The target is a bacterial signal transduction histidine kinase-like protein, and the sequence here may be just one domain of it. The site spans a short strand, the helical surfaces on either side and the loops nearby.

Target sequence: METCPWVVNPHHAAARSRRPRILAADDDPDMRHILLAWLSPRHEIHVLADGEALLDAATEELPDLAIVDVHMPGADGWRVLSELRLRAGPRRMRVLILSGSVDDLEFLAHEDSGADGFLMKPVTRETLLRHVDSLLS

Starting binder, a 63-residue minibinder: MREFVKLNSKFSGNDADAIMNNVFAYLRQRPGGASEEDIRELVRLLREAGQEEAARRAEAMLQ

The target's strand runs from G117 to M120, with V102, L105 and A109 to one side and T127, R130 and H131 to the other. Residues numbered 100 or above are the target's, and lower numbers are the binder's. Every structure and outcome here is a computer prediction, untested by experiment.

Each variant adds swaps to the reference, the best design so far, and is compared with it. Swaps carry forward only when a variant becomes the reference.

## Positions 7 and 29

In the binder's first helix, L7 rests on the target's L105 and A109. In its second, Q29 hydrogen-bonds to the backbone of G100 and V102. Does L7I/Q29K hurt or help predicted binding?

It hurts, and no reliable pose emerges. Lysine may be a poor stand-in for glutamine's amide, or isoleucine's earlier branch may fit badly.

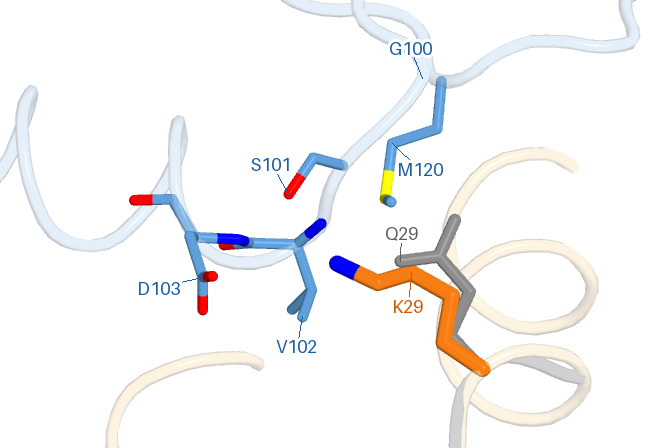
Q29K near target G100, V102 and M120, with the variant laid onto the earlier pose; in close-ups, old side chains are gray, new ones orange and target residues blue. In every panel, a dashed line is a polar contact in that particular model; a bond that most other predictions lack is treated as absent in the text.

## Positions 11 and 12

F11, in the first helix, lies against L105, L108, A115, G117 and F118, while S12 only grazes F118 and H131. Can F11Q/S12L out-bind the reference?

No, it is predicted to fall far short, and its placement is uncertain. The likelier cause is a polar amide replacing a ring in largely hydrophobic surroundings.

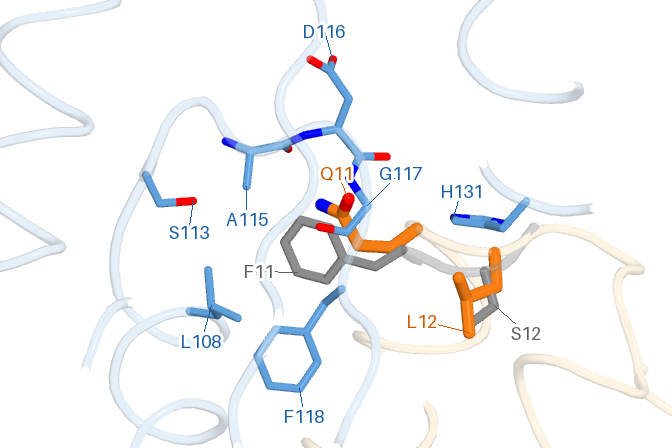
F11Q and S12L with target L108, A115, G117, F118 and H131.

## Positions 12 and 24

S12 sits at the fringe of F118 and H131, and F24, in the second helix, has no lasting target contact. Does S12F/F24R bring about stronger binding?

No, predicted binding weakens. F12 reaches F118, L119 and H131, and R24 stays clear of the target. However, the binder's D15 and A18 lose their contacts with H131, and F11 leaves L108. The added ring may crowd out its neighbours.

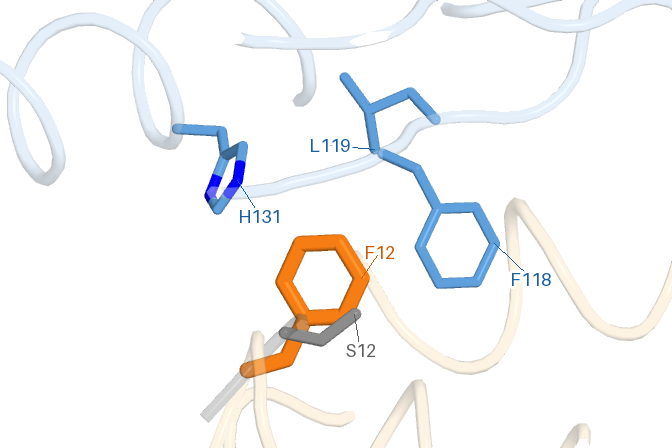
S12F beside target F118, L119 and H131.

## Positions 4 and 18

F4, in the first helix, touches L105, and A18, in the second, touches H131. Is F4W/A18I a help or a hindrance to predicted binding?

A help, and this variant becomes the reference. W4 keeps L105, adds V102 and hydrogen-bonds to the V102 backbone, which phenylalanine's ring cannot do. I18 offers H131 a larger nonpolar side chain, while D15 trades its H131 hydrogen bond for a salt bridge with R130. Either swap could contribute.

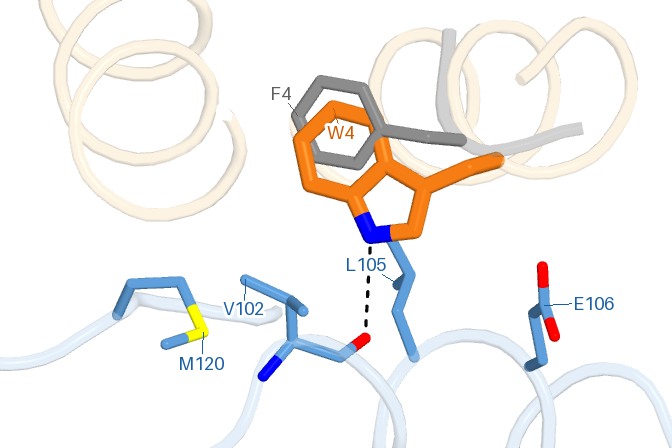
F4W with target V102, L105, E106 and M120.

## Positions 8, 18 and 29

N8, in the first helix, brushes L105. I18 leans on H131, and Q29 lies against V102 while bonding to its backbone and that of G100. Can N8L/I18T/Q29R outdo the reference?

No, modelled binding is far weaker, with no dependable pose. Threonine gives up nonpolar surface and arginine may overshoot glutamine's backbone partners, but the three effects cannot be separated.

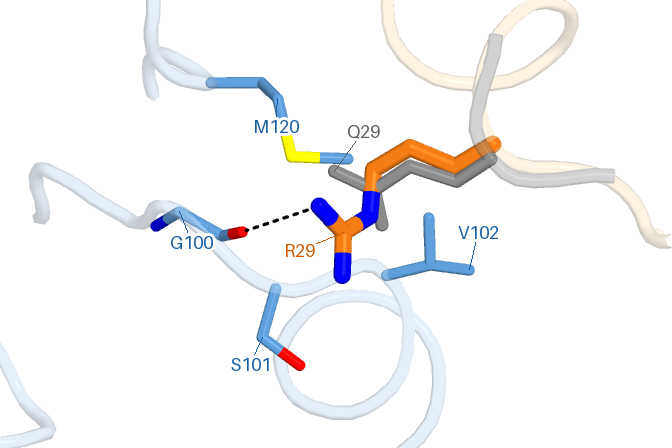
Q29R near target G100, S101, V102 and M120.

## Positions 7, 15 and 18

L7 contacts L105, E106 and A109, the loop residue D15 pairs with R130, and I18 meets H131. Does L7F/D15E/I18V strengthen binding?

No, computed binding drops sharply. F7 keeps leucine's partners and adds H110, and V18 still meets H131, but E15 hardly reaches R130. The lost salt bridge is a plausible cause: the same charge on a longer side chain need not land in the same place.

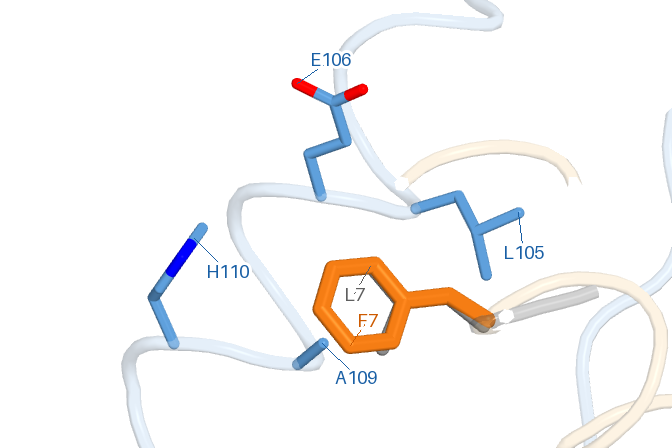
L7F with target L105, E106, A109 and H110.

## Positions 17 and 22

Both lie in the second helix. D17 forms a salt bridge with R130 but sits near the like-charged E126. N22 touches M120 and hydrogen-bonds to the backbone of F118 and M120. Does D17T/N22I hurt or help predicted binding?

It hurts badly. T17 touches T127 and R130 without a salt bridge, I22 merely rests on F118, and W4 and Y26 lose interactions with V102. Isoleucine's side chain cannot hydrogen-bond, so it probably leaves the strand's exposed backbone unsatisfied.

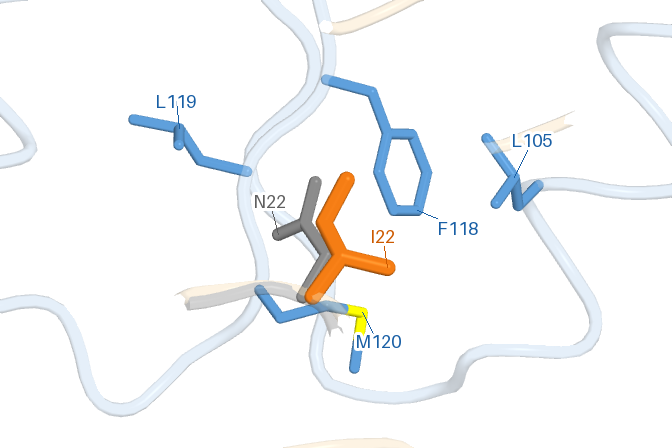
N22I against target L105, F118, L119 and M120.

## Positions 4, 12 and 18

W4 covers V102 and L105 and bonds to the V102 backbone, S12 has no consistent contact, and I18 sits on H131. Can W4F/S12L/I18A bind better than the reference?

No, it falls far behind in the prediction. F4 retains only L105, while L12 and A18 just skim the target. Undoing the earlier gain likely explains much of this, though S12L may share the blame.

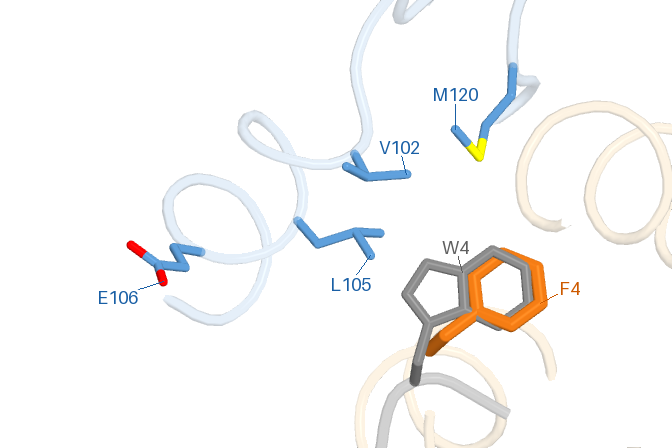
W4F with target V102, L105, E106 and M120.

## Positions 8 and 15

N8 lightly touches L105, and D15 holds its salt bridge to R130. Does N8Q/D15Y lead to tighter binding?

No, expected binding weakens greatly, and the binder finds no convincing position. Tyrosine is bulky and uncharged, so it is probably a poor replacement for R130's acidic partner.

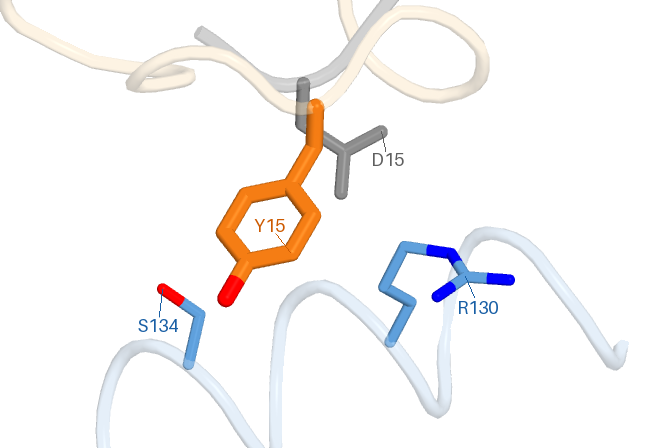
D15Y near target R130 and S134.

## Positions 8, 11 and 17

N8 grazes L105. F11 contacts L105 and the stretch from A115 to F118, and its backbone bonds to H131. D17 pairs with R130. Does N8D/F11V/D17P improve or impair predicted binding?

It impairs it severely, leaving no trustworthy pose. Valine probably underfills the ring's space, aspartate brings charge close to a leucine, and proline removes a salt bridge. Any of these could matter.

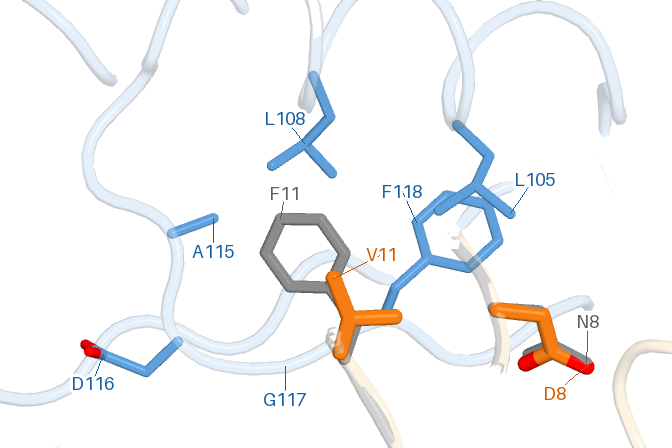
F11V and N8D with target L105, L108, A115, G117 and F118.

## Positions 22 and 28

N22 bonds to the backbone of F118 and M120, while R28, further along the second helix, brushes K121 and P122. Can N22L/R28N beat the reference?

No, it is predicted to bind far more weakly, and its pose is unresolved. Leucine is close to asparagine in shape but lacks the amide, which suggests that filling this space is not enough.

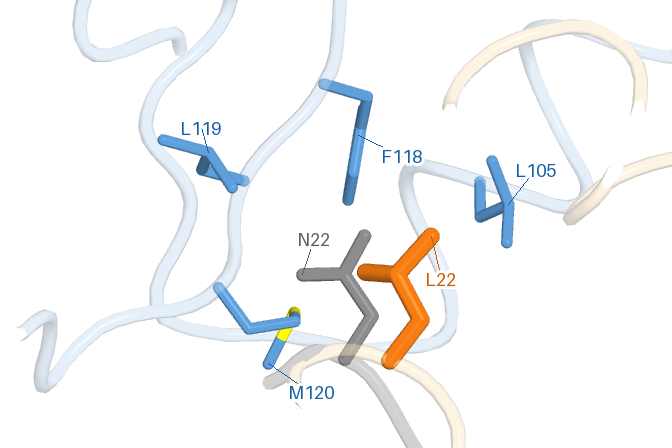
N22L against target L105, F118, L119 and M120.

## Positions 7 and 22

L7 lies on L105, E106 and A109, and N22 engages the strand's backbone. Does L7M/N22Q make binding stronger?

No, modelled binding is much weaker, with no clear placement. Glutamine keeps the amide, but an extra carbon may carry it past its partners. The more flexible methionine could also cost something.

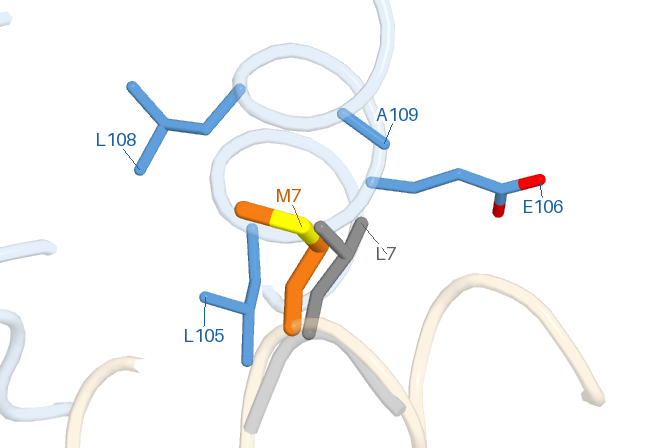
L7M with target L105, E106, L108 and A109.

## Positions 17 and 57

D17 pairs with R130 close to the acidic E126, and R57, in the fourth helix, makes no steady contact. Does D17E/R57Q hurt or help predicted binding?

It helps, and both swaps join the reference. E17 lies against R130 without the salt bridge or the close approach to E126, and Q57 stays off the target. N8 now packs against L105, I18 reaches R130, and F11 forms a backbone-to-backbone hydrogen bond with F118. Eased repulsion may let the binder settle better, though neither swap is tested alone.

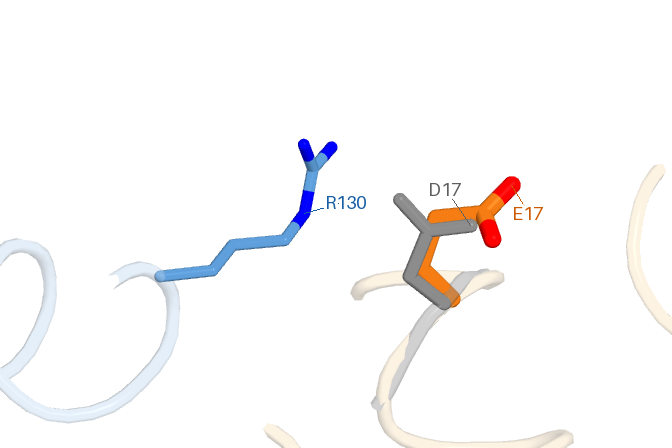
D17E beside target R130.

## Positions 3, 24 and 61

E3, F24 and M61, in the first, second and fourth helices, all lack lasting target contacts. Can E3R/F24R/M61L out-bind the reference?

Yes, it is predicted to, and it becomes the reference. R3 just reaches E106 and A109, while R24 and L61 remain out of contact. A positive charge near E106 may suit better than a negative one, but these contacts explain little.

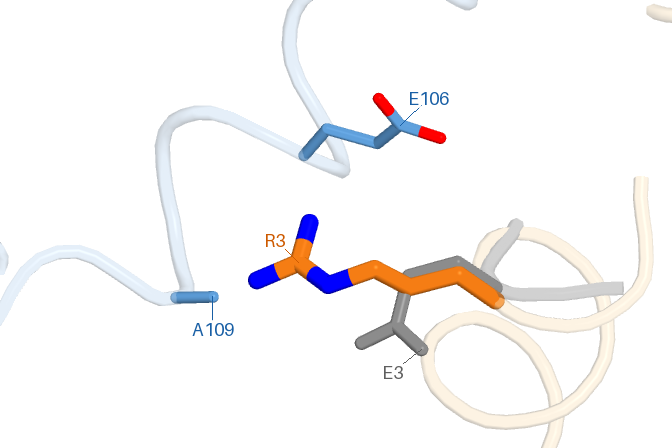
E3R near target E106 and A109.

## Positions 22 and 29

Both residues hydrogen-bond to target backbone, N22 at F118 and M120, and Q29 at G100 and V102. Does N22R/Q29R bring about stronger binding?

No, computed binding weakens greatly, and no credible pose remains. Arginine is long and only donates hydrogen bonds, so it probably cannot mimic compact amides that both donate and accept.

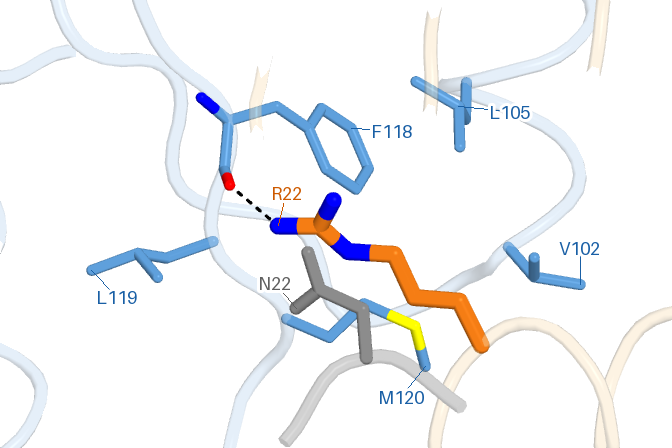
N22R with target V102, L105, F118, L119 and M120.

## Positions 15 and 25

D15 lies against R130 and forms a salt bridge with it. A25, in the second helix, sits on M120. Is D15Y/A25L good or bad for predicted binding?

Very bad, and the binder cannot be placed with confidence. Tyrosine again removes the acid that pairs with R130, and leucine may be too large for the gap over M120.

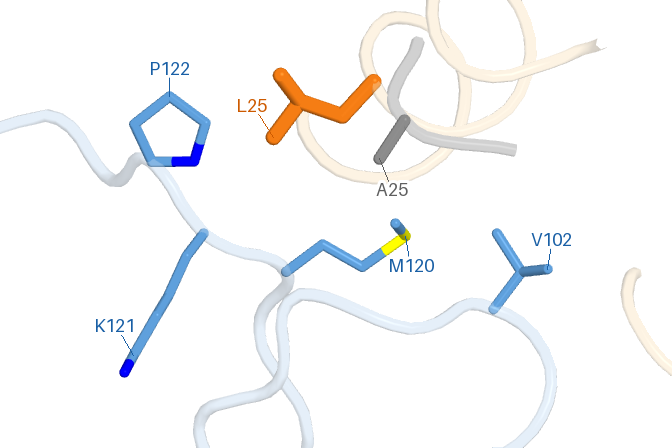
A25L near target V102, M120, K121 and P122.

## Positions 4 and 7

W4 covers V102 and L105 and bonds to the V102 backbone, while L7 meets L105, E106 and A109. Can W4Y/L7R surpass the reference?

No, it falls far short in the model, with no settled pose. Tyrosine's hydrogen-bond donor sits differently from tryptophan's, and arginine may suit the nonpolar L105 and A109 poorly, even with E106 nearby.

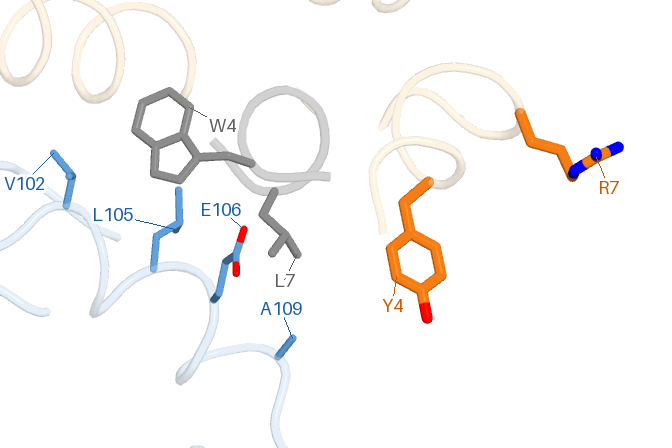
L7R and W4Y with target V102, L105, E106 and A109, the variant laid onto the earlier pose.

## Positions 7, 21 and 26

L7 rests on L105, E106 and A109. In the second helix, N21 touches L119 and T127 and bonds to the M120 backbone, and Y26 leans on V102. Does L7K/N21Q/Y26H yield stronger binding?

No, predicted binding is far weaker. K7 touches L108 and A109 but leaves L105 and E106. Q21 gains a bond to the P122 backbone but loses T127, H26 scarcely meets V102, and F11 loses its backbone bond with F118. Thinner hydrophobic packing probably outweighs the new contacts.

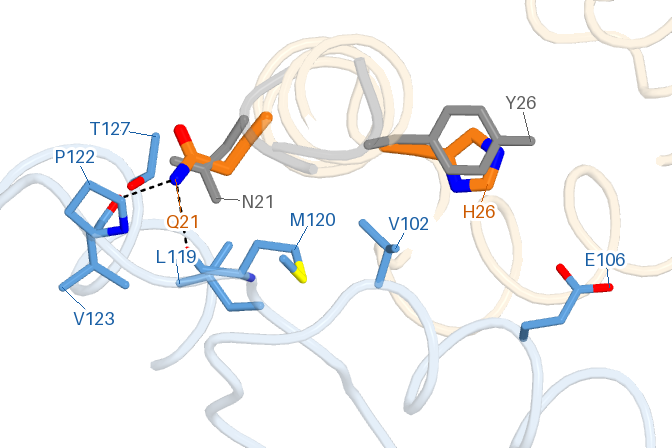
N21Q and Y26H with target V102, L119, M120, P122 and T127.

## Positions 18 and 29

I18 now fits against T127, R130 and H131, and Q29 bonds to the backbone of G100 and V102. Does I18T/Q29E hurt or help predicted binding?

It hurts greatly, and the pose is uncertain. Threonine offers less nonpolar surface, while glutamate keeps glutamine's shape but loses its hydrogen-bond donor. Either could be responsible.

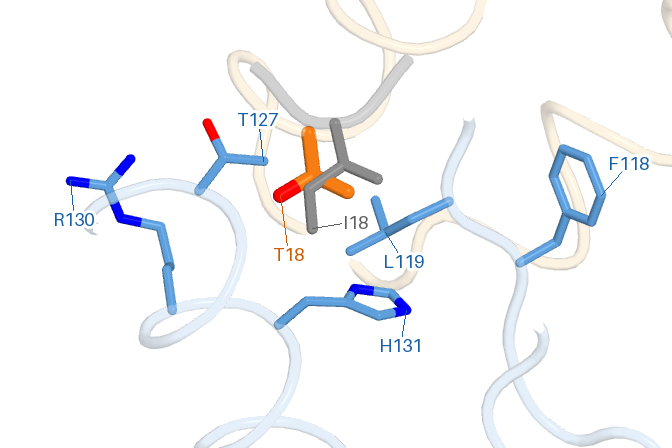
I18T with target L119, T127, R130 and H131.

## The resulting design

The best design carries E3R/F4W/D17E/A18I/F24R/R57Q/M61L. It is predicted to bind far better than the start, with a confidently modelled interface.

Final sequence: MRRWVKLNSKFSGNDAEIIMNNVRAYLRQRPGGASEEDIRELVRLLREAGQEEAARQAEALLQ

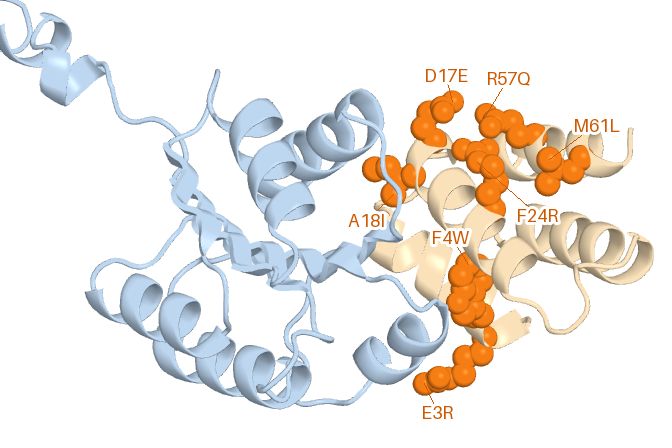
The whole final complex, with the target pale blue, the binder pale orange and side chains that differ from the start as orange spheres.

## What does this target want from a binder?

The predictions favor hydrophobic cover around the target's V102, L105, A109 and F118, supplied by the binder's W4, L7, F11 and Y26. Tryptophan at 4 also contributes a backbone hydrogen bond. Isoleucine at 18 suits the surface of T127, R130 and H131, and a small alanine at 25 sits over M120.

They also favor amides of the right length facing exposed target backbone: N21 and N22 along F118 to M120, and Q29 at G100 and V102. R130 is best served by aspartate at 15, with glutamate at 17 alongside and clear of E126.

The changes to avoid are shrinking or adding polarity to the hydrophobic anchors, replacing those amides or D15, and adding bulk at 12 or 25. Even similar-looking side chains appear in variants with much weaker predicted binding. Because every variant combines swaps, each preference for a single position remains an inference.